# A nanobody against a protein-tyrosine-phosphatase: design notes

## The starting design and how it sits

The target was a protein-tyrosine-phosphatase, an enzyme that removes phosphate from tyrosine; the chain used may be one domain of it. The binder was a nanobody, a single antibody domain that reaches its target mainly through three loops, CDR1 to CDR3. The structures and outcomes described here were all computed, not measured, so they are plausible but untested.

Target sequence: MTSAEAPGPYRVMTVCTGNICRSPMAELVLRDRFEAAGLGGRVVVDSTGISDEERGNPIDRRARSVLAEHGYVVDGTHRARQVRAGDLAARDLVLAMTSQHARALRRLDGAGPVRMYRSFDPAAPRVGPDEPEHVLDIADPWYGGQQDFEDCLAEVEAAADGIVDFVRARLDG

Starting binder sequence: DVQLVESGGGLVQPGGSLRLSCAASESLFYVFNMAWYRQGPGEQRELVAVILDNGSTKYADSVKGRFTISRDNAKNMVYLLMSNLRPEDTAVYYCNRNPNFPWGQGTQVTVSS

Computed backbone of the complex, before any changes:
Amino acid sequence: MTSAEAPGPYRVMTVCTGNICRSPMAELVLRDRFEAAGLGGRVVVDSTGISDEERGNPIDRRARSVLAEHGYVVDGTHRARQVRAGDLAARDLVLAMTSQHARALRRLDGAGPVRMYRSFDPAAPRVGPDEPEHVLDIADPWYGGQQDFEDCLAEVEAAADGIVDFVRARLDG
Amino acid sequence: DVQLVESGGGLVQPGGSLRLSCAASESLFYVFNMAWYRQGPGEQRELVAVILDNGSTKYADSVKGRFTISRDNAKNMVYLLMSNLRPEDTAVYYCNRNPNFPWGQGTQVTVSS
């Protein structure tokens, strides 16, 4: 008798430039939503950046503040890390925060499972195959103030349920 | 190594215009926010304008309506078009992708009668 090995977890990675604002905010929101959906044992979420310029740095203080104000747990363990081609090969879903991030990721591994993060937001514009993806960009809040971080979090949250639904369907199908 | 080279500065009369250029040697230039800063004599370096990776722009209040930042991702270039220049715009102008990244030499803008 042969027994099937249990499949490993479904792996989701969010990606921005420096891995200190947008992608770690998205990571924490998604992790919270997967836990709330009862999928915490079946889905693993992490995040990376296109650049190594922030390597080793924690989530930006302003991003941590906005997350905490909205009830997310930020435990201080995040360290910014640059994406490698092996990271794409090891993920089931890679979520780019902007079209330029998606472009860089596809250049790194054209077969990688790269999607625009906001393509899962039901209120976001529908983007056809030949249409520009930049309408789905999440703006970098780094040069902004409190409102820019609030706006970033709101856009991240707005797509989160769609991402959870997509992943659940893949796990159940 | 990524390097940033500013150019286009010079001496101009009040009310005049200049266009600054910033050449970047980064192969993934298009994923970075880019910004112009300036430093007057005895002053701290201050943010002047930023263009985000998504193309959005922000400006310091002192330059709104007079300065325009733009980028050409195909050429790895950032520009600052400065109009209606004033003596208080006199400074060395620098481009950078964030303040922790090494600075270039900058380009001097002098607004004087």
């Amino acid at each position: 008798m042969t027994s099937a090995e249990a499949p490993g977890p479904y792996r989701v990675m969010t990606v921005c430039t420096g891995n200190i604002c947008r992608s770690p905010m998205a990571e924490l929101v998604l992790r919270d939503r997967f836990e709330a959906a009862g999928l915490g044992g079946r889905v693993v979420v992490d995040s990376t950046g296109i650049s190594d310029e922030e390597r080793g740095n924690p989530i930006d203080r302003r991003a941590r503040s906005v997350l905490a104000e909205h009830g997310y747990v930020v435990d201080g363990t995040h360290r910014a890390r640059q994406v490698r081609a092996g990271d794409l090969a090891a993920r089931d879903l890679v979520l780019a925060m902007t079209s330029q991030h998606a472009r860089a990721l596809r250049r790194l591994d054209g077969a990688g499972p790269v999607r625009m993060y906001r393509s899962f937001d039901p209120a976001a514009p529908r983007v056809g195959p030949d249409e520009p993806e930049h309408v789905l960009d999440i703006a970098d809040p780094w040069y902004g103030g409190q409102q820019d971080f609030e706006d970033c979090l709101a856009e991240v949250e707005a797509a989160a349920d769609g991402i959870v639904d997509f992943v659940r369907a893949r796990l159940d199908g | 190594d990524v390097q940033l080279v500013e150019s286009g500065g010079g001496l101009v009369q009040p009310g005049g215009s200049l266009r600054l250029s910033c050449a970047a040697s980064e192969s993934l230039f298009y994923v970075f926010n880019m910004a112009w800063y300036r430093q007057g004599p005895g002053e701290q370096r201050e943010l002047v304008a930023v263009i985000l990776d998504n193309g959005s722009t922000k400006y310091a209040d002192s330059v709104k309506g007079r300065f325009t930042i733009s980028r050409d991702n195909a050429k790895n270039m950032v520009y600052l078009l400065m109009s209606n220049l004033r003596p208080e715009d006199t400074a060395v102008y620098y481009c950078n992708r964030n303040p922790n990244f090494p600075w270039g030499q900058g380009t001097q803008v002098t607004v004087s009668s």

Residues are numbered sequentially along each chain as shown, not by an antibody scheme.

In the starting model, CDR1 covered much of the site. The binder's Tyr30 lay against the target's Gln100, Arg103 and Ala104. Val31 made a backbone hydrogen bond to Thr17 and touched Ile50, Gln100 and His101, while Phe32 sat against Thr17, Ser51 and Glu53. Asn33 hydrogen-bonded to Asp140 and also touched Tyr143.

The target's Tyr143 was a hub, met by the binder's Ala35, Leu47 and Val50 and hydrogen-bonded by Tyr37. In CDR2, Asp53 formed a salt bridge with Arg22, Asn54 touched Asp137, and Lys58 paired with Asp148. In CDR3, Arg97 formed a salt bridge with Glu53 and a backbone hydrogen bond to Tyr143, Asn98 hydrogen-bonded to Glu53, and Pro99 rested on Trp142.

Each variant below was built from the working design, which changed only when a variant was predicted to improve on it.

## Y30M and N54W

Taken alone, the Y30M, N54W variant may well bind the target far less tightly than the working design, according to the model. Tyr30, in CDR1, had lain against the target's Gln100, Arg103 and Ala104; Asn54, in CDR2, had touched Asp137. The model did not settle on a reliable placement for the variant, so no new contacts could be read for Met30 or Trp54. The two mutations could not be separated, and the working design stayed as it was.

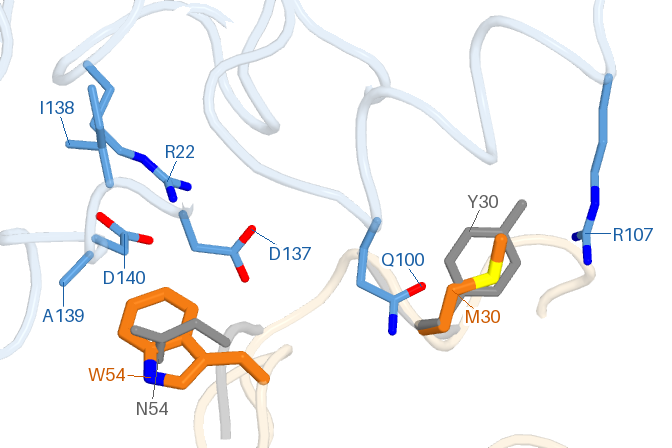
Y30M and N54W, with the old side chains in gray, the new ones in orange and target residues including Gln100, Asp137 and Asp140 in blue. These views use one predicted model apiece and draw its polar contacts as dashes; the text counts only contacts that most of the models share.

## Y30W, V31E and N33L

Y30W, V31E and N33L together in the binder: predicted to give a much poorer binder than the working design. All three positions are in CDR1. Val31 had touched the target's Ile50, Gln100 and His101, and Asn33 had hydrogen-bonded to Asp140. Leucine cannot make that side-chain hydrogen bond, which may have contributed, but the complex was not placed with confidence and the contacts cannot apportion the loss. The working design was kept.

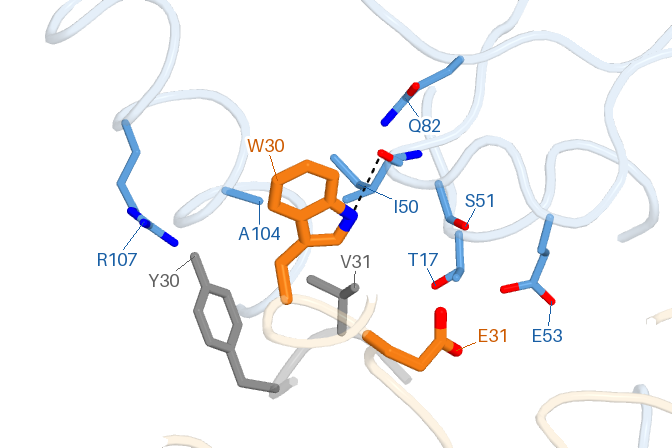
Y30W and V31E near the target's Thr17, Ile50, Glu53 and Ala104.

## L28M, V50I and L52F

Benchmarked against the working design, the L28M, V50I, L52F variant was predicted to rank far lower for binding. Leu28, in CDR1, had been only marginally in reach of the target's Ile50, Ala104 and Arg107. In CDR2, Val50 had sat against Tyr143, and Leu52 had lain at the edge of Ala139, Asp140 and Tyr143. All three swaps kept a hydrophobic side chain, yet the modelled pose was unreliable, and nothing in the contacts explains why. None of the three was carried forward.

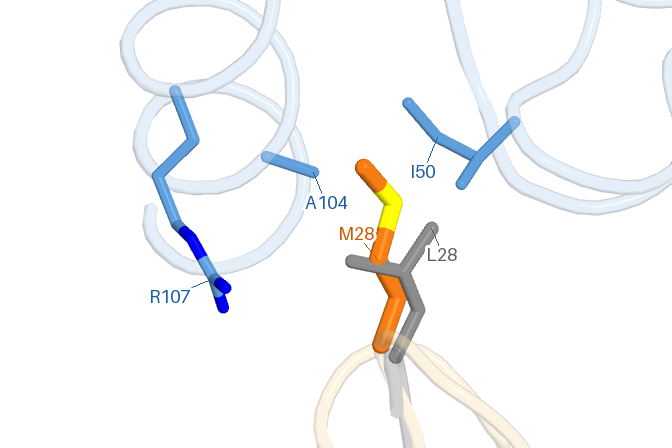
L28M beside the target's Ile50, Ala104 and Arg107.

## S27D, Y30E and R97Y

In the S27D, Y30E, R97Y variant, recognition of the target was predicted to be poorer than in the working design. In CDR1, Asp27 stayed at the margin of the target's Arg107, as Ser27 had been. Glu30 kept contact with Gln100 and formed a salt bridge with Arg103, but no longer touched Ala104. In CDR3, Tyr97 kept the backbone hydrogen bond to Tyr143 and lost the salt bridge that Arg97 had made with Glu53. Phe101 and Leu28 picked up contacts with Glu53 and Ile50, and Asp53 gained a backbone hydrogen bond to Gln100. With one charge pair gained and another lost, the contacts do not show which mutation mattered. The working design was unchanged.

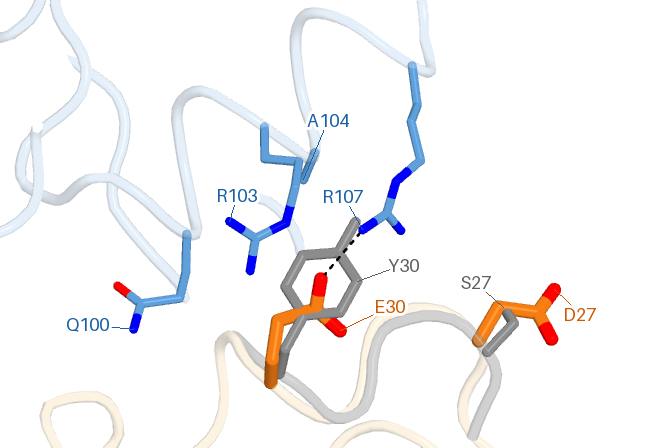
S27D and Y30E near the target's Gln100, Arg103, Ala104 and Arg107.

## F32Y and D53E

Taken alone, the F32Y, D53E variant may well bind the target about as tightly as the working design, by prediction. In CDR1, Tyr32 kept the contacts of Phe32 with the target's Thr17, Ser51 and Glu53 and added a hydrogen bond to Ser51. In CDR2, Glu53 kept the salt bridge with Arg22 but came near the like-charged Asp140. Elsewhere, Asn33 lost its contact with Asp140, though not with Tyr143, and Arg97 lost its backbone hydrogen bond. The level result may reflect these gains and losses offsetting each other. Neither mutation was carried forward.

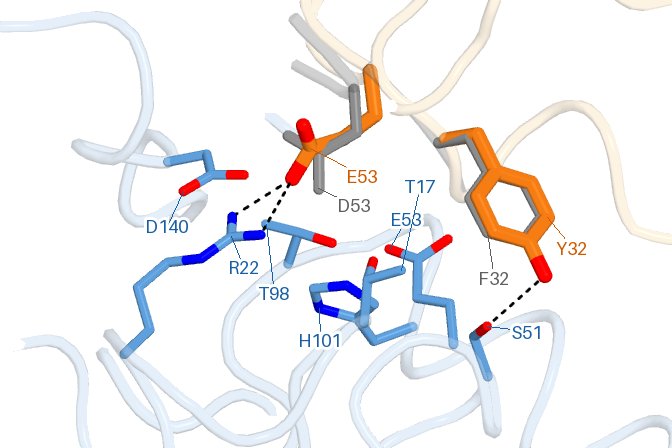
F32Y and D53E near the target's Thr17, Arg22, Ser51 and Asp140.

## L28F, Y30E and N33I

L28F, Y30E and N33I in the binder: likely a much poorer binder than the working design, the model suggested. These CDR1 mutations put an aromatic ring at the edge of the target's Ile50, Ala104 and Arg107, a negative charge in place of Tyr30, and a hydrophobic side chain where Asn33 had hydrogen-bonded to Asp140. Isoleucine cannot replace that hydrogen bond, a possible part of the loss. With no dependable placement to inspect, the share of each mutation remained unknown, and the working design stood.

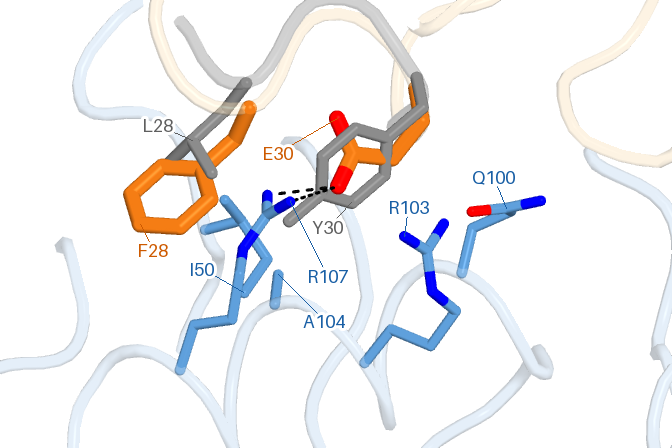
L28F and Y30E near the target's Ile50, Gln100, Arg103 and Arg107.

## Y30W, V31L and L52T

Benchmarked against the working design, the Y30W, V31L, L52T variant was predicted to rank far lower for binding. Tyr30 and Val31, in CDR1, had both touched the target's Gln100, and Val31 had also made the backbone hydrogen bond to Thr17. Leu52, in CDR2, had been a marginal neighbor of Asp140 and Tyr143. The modelled complex was again too uncertain to give new contacts, so the drop has no clear structural explanation. The working design remained in place.

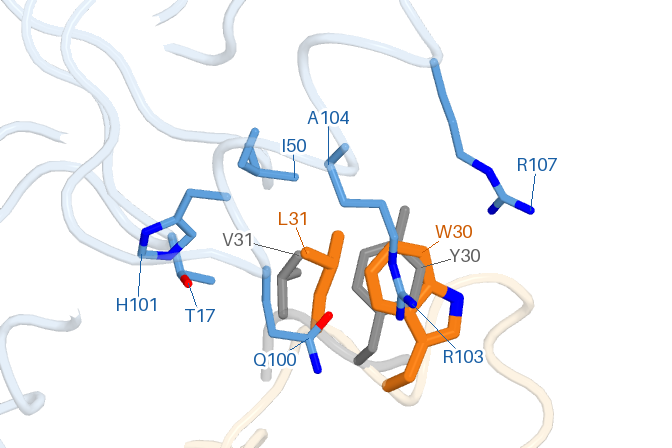
Y30W and V31L near the target's Thr17, Ile50, Gln100 and Arg103.

## N33S

In the N33S variant, recognition of the target was predicted to be improved over the working design. Asn33, in CDR1, had hydrogen-bonded to the target's Asp140 and touched both Asp140 and Tyr143. Ser33 kept the hydrogen bond and the contact with Tyr143. Nearby, Leu52 now touched Tyr143 and Asn98 touched Trp142, while Asp53 came close to the like-charged Asp140. A plausible reason is that serine keeps the polar link in a smaller side chain. This was the only mutation made, so the predicted gain belongs to it, and Ser33 entered the working design.

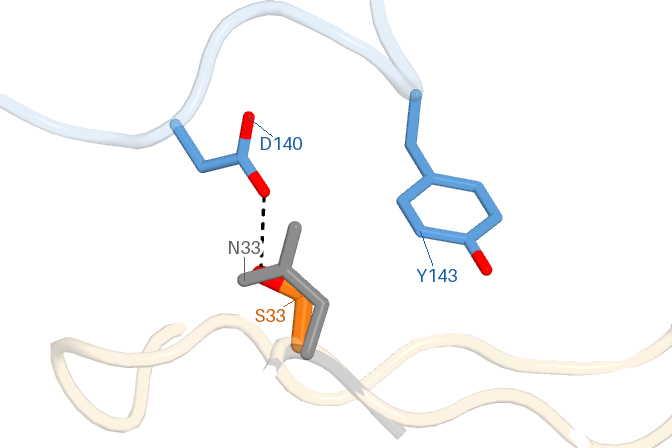
N33S beside the target's Asp140 and Tyr143.

## L28Y, F32Y and N96V

Taken alone, the L28Y, F32Y, N96V variant may well bind the target more tightly than the working design, by prediction. In CDR1, Tyr28 made firm contact with the target's Ile50, Ala104 and Arg107, where Leu28 had been marginal. Tyr32 kept contact with Thr17 and Ser51, reached Glu53 and hydrogen-bonded to Ser51. In CDR3, Val96 stayed at the edge of Tyr143, much as Asn96 had. Ser27 also gained a backbone hydrogen bond to Arg107, and Asn98 one to Glu54, though Asn98 lost its contact with Trp142 and Leu52 its contact with Tyr143. The larger polar aromatic surface in CDR1 may have helped, but the gain belongs to the set. All three mutations were carried forward.

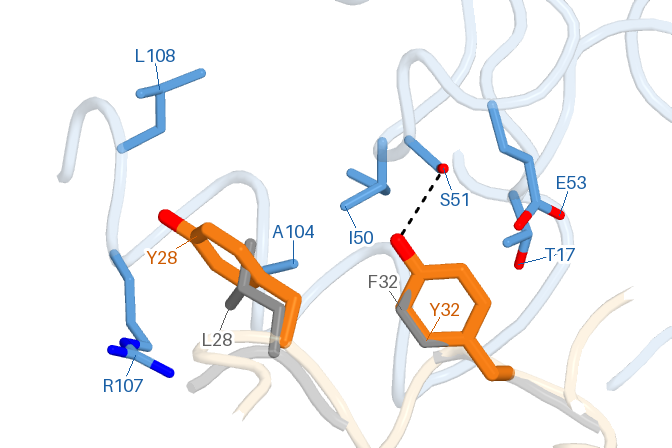
L28Y and F32Y near the target's Thr17, Ile50, Ser51, Ala104 and Arg107.

## F101K

F101K in the binder: likely on par with the working design, by prediction. Phe101, in CDR3, had lain against the target's Glu53. Lys101 instead made a side-chain hydrogen bond to the backbone of Glu53. One kind of contact may simply have replaced another of similar worth. The mutation was not carried forward by itself.

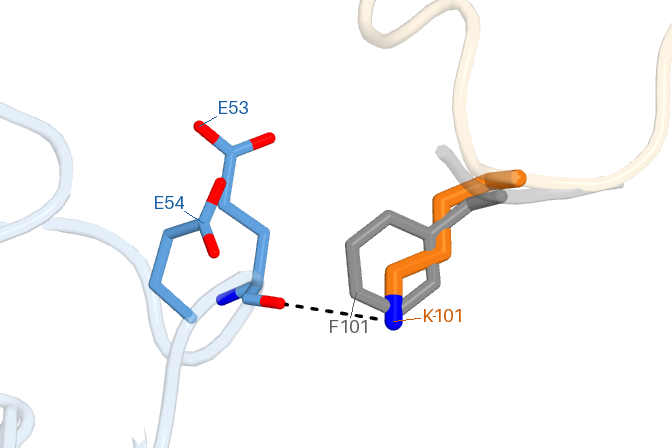
F101K near the target's Glu53 and Glu54.

## R97Y and F101K

Benchmarked against the working design, the R97Y, F101K variant was predicted to rank higher for binding. Both positions are in CDR3. Arg97 had formed a salt bridge with the target's Glu53; Tyr97 gave that up but still lay against the same residue. Lys101 hydrogen-bonded to the backbone of Glu53 and also touched it. Tyr37 lost its contact with Tyr143. Since F101K had been level by itself, the gain seems to need R97Y, perhaps because Lys101 keeps a positive charge near Glu53 once Arg97 is gone. Both mutations joined the working design.

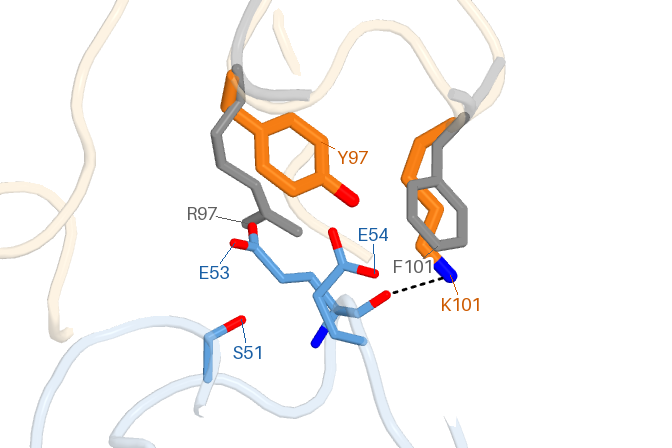
R97Y and F101K near the target's Ser51, Glu53 and Glu54.

## Y28R and D53P

In the Y28R, D53P variant, recognition of the target was predicted to be much poorer than in the working design. In CDR1, Arg28 kept contact with the target's Ile50 but lost Ala104 and Arg107, and Ser27 lost its backbone hydrogen bond to Arg107. In CDR2, Pro53 touched Gln100 but could not form the salt bridge that Asp53 had made with Arg22, and Asn54 let go of Asp137. Losing that charge pair is a likely contributor, though the mutations were not tested apart. The working design kept Tyr28 and Asp53.

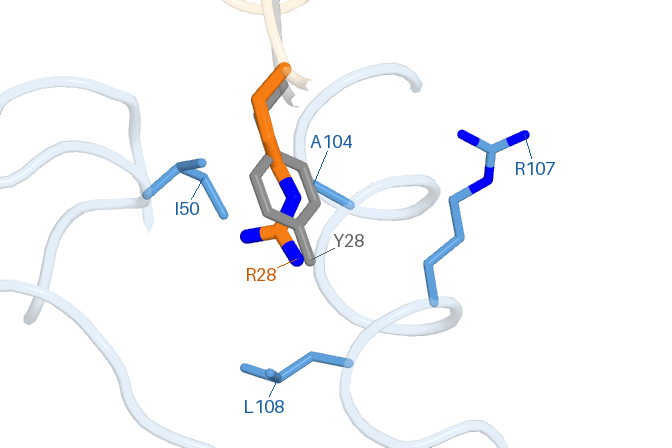
Y28R near the target's Ile50, Ala104, Arg107 and Leu108.

## Y28T

Taken alone, the Y28T variant may well bind the target about as tightly as the working design, by prediction. Tyr28, in CDR1, had touched the target's Ile50, Ala104 and Arg107; the smaller Thr28 kept only Ile50. The lost contacts therefore seem to have contributed little, perhaps because this position lies toward the edge of the interface. Tyr28 was kept.

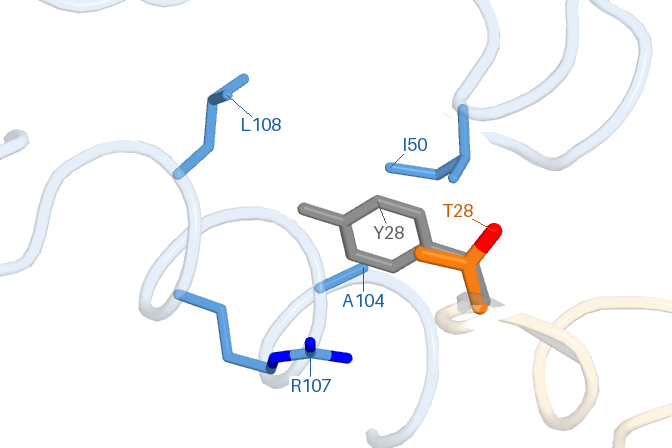
Y28T near the target's Ile50, Ala104, Arg107 and Leu108.

## Y32K, D53N and N54D

Y32K, D53N and N54D in the binder: likely a much poorer binder than the working design, by prediction. In CDR1, Lys32 kept the hydrogen bond to the target's Ser51 and gained a salt bridge with Glu53, but lost the aromatic contacts. In CDR2, Asn53 no longer paired with Arg22 and was only marginally near it, while Asp54 put a negative charge close to Asp137. Charge lost at one position and misplaced at the next may explain much of the drop, but the shares cannot be divided. None of these mutations was kept.

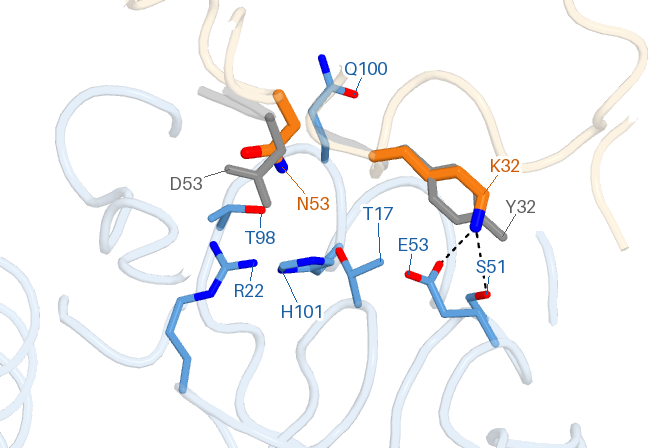
Y32K and D53N near the target's Arg22, Ser51, Glu53 and Gln100.

## S33N

Benchmarked against the working design, the S33N variant was predicted to rank lower for binding. This restored the original CDR1 residue in the newer background. Asn33 kept the hydrogen bond to the target's Asp140 and the contact with Tyr143, and it touched Asp140 more fully; Asp53 was no longer close to Asp140. More contact did not mean a better prediction, perhaps because the larger side chain fits less comfortably here. Ser33 stayed.

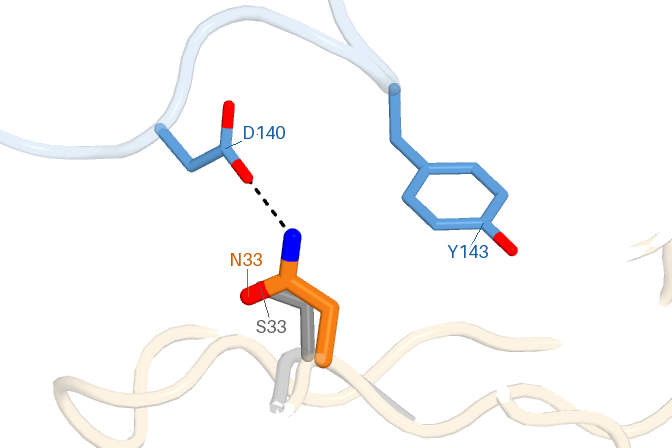
S33N beside the target's Asp140 and Tyr143.

## V50M

In the V50M variant, recognition of the target was predicted to be poorer than in the working design. Val50, in CDR2, had sat against the target's Tyr143, and Met50 did the same, so the listed contacts do not explain the drop. Methionine's longer, more flexible side chain may suit the spot less well. Val50 was retained.

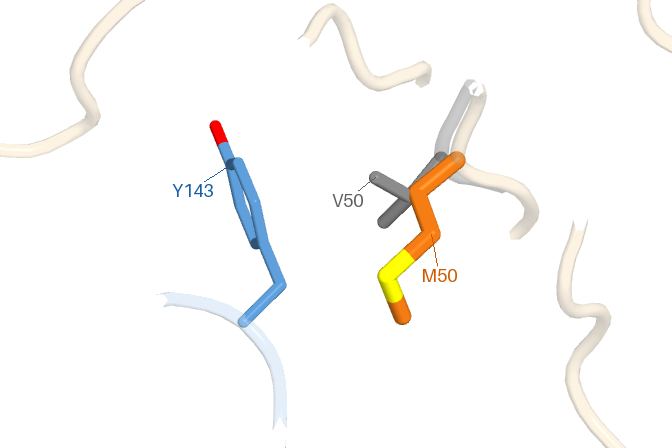
V50M beside the target's Tyr143.

## Y28V, Y32R and L52Y

Taken alone, the Y28V, Y32R, L52Y variant may well bind the target far less tightly than the working design, by prediction. In CDR1, Val28 kept only the target's Ile50, and Arg32 swapped aromatic contacts for a salt bridge with Glu53 while keeping the hydrogen bond to Ser51. In CDR2, Tyr52 lay against Asp140. Asp53 shifted: it lost its salt bridge with Arg22, gained a hydrogen bond to Thr98, touched Gln100 and came close to the like-charged Asp137. That lost charge pair may be part of the cause, though no single mutation can be blamed. The working design was unchanged.

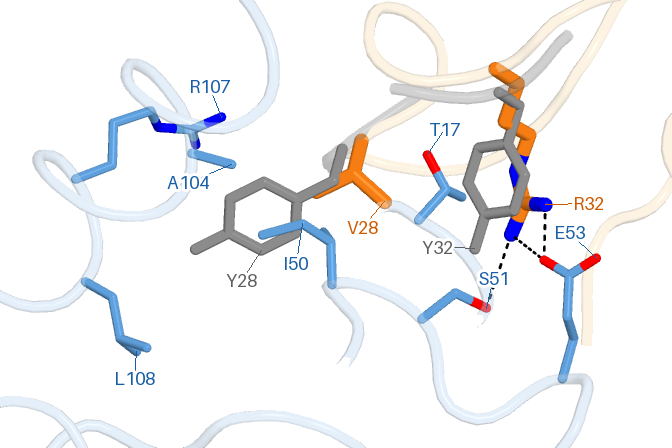
Y28V and Y32R near the target's Ile50, Ser51, Glu53 and Arg107.

## The final design

The best design overall was the one carrying L28Y, F32Y, N33S, N96V, R97Y and F101K. It was predicted to bind far better than the starting design, with a confidently modelled interface.

Final binder sequence: DVQLVESGGGLVQPGGSLRLSCAASESYFYVYSMAWYRQGPGEQRELVAVILDNGSTKYADSVKGRFTISRDNAKNMVYLLMSNLRPEDTAVYYCVYNPNKPWGQGTQVTVSS

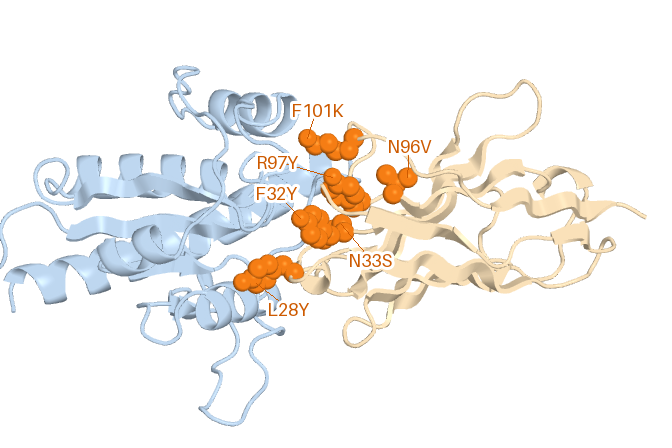
The whole final complex, with the target in pale blue, the binder in pale orange and the side chains that differ from the start as orange spheres.

## What this target wants from a binder

The clearest lesson is at position 33, facing the target's Asp140 and Tyr143. The predictions favor a small polar side chain: serine beat asparagine in both directions, each time as a single mutation. Leucine and isoleucine appeared there only in much poorer combinations.

Position 50, against Tyr143, favors valine. Methionine was predicted to be worse by itself, and isoleucine appeared only in a failing set.

Position 53 favors an acid that can pair with the target's Arg22. Glutamate kept that pair in a variant that ranked level, whereas proline and asparagine lost it in much poorer ones. The neighboring Asn54 is best left alone on present evidence, since tryptophan and aspartate there both came with large predicted losses.

At position 32, beside Thr17, Ser51 and Glu53, an aromatic residue looks preferable, with tyrosine adding a hydrogen bond. Lysine and arginine found a salt bridge with Glu53, but only within much poorer combinations. Position 28 is more forgiving: tyrosine and threonine were predicted to be equivalent.

Near Glu53, the predictions favor Tyr97 together with Lys101. R97Y also appeared in a poorer variant without Lys101, so the pair is safer advice than either half.

Tyr30, Val31 and Leu52 are best kept, more tentatively, because every replacement was tested in company. Lys58 with Asp148 and Pro99 with Trp142 were never altered, so their importance is only presumed. Above all, the predictions warn against trading a working charge pair or a snug fit for extra bulk or a newly placed charge.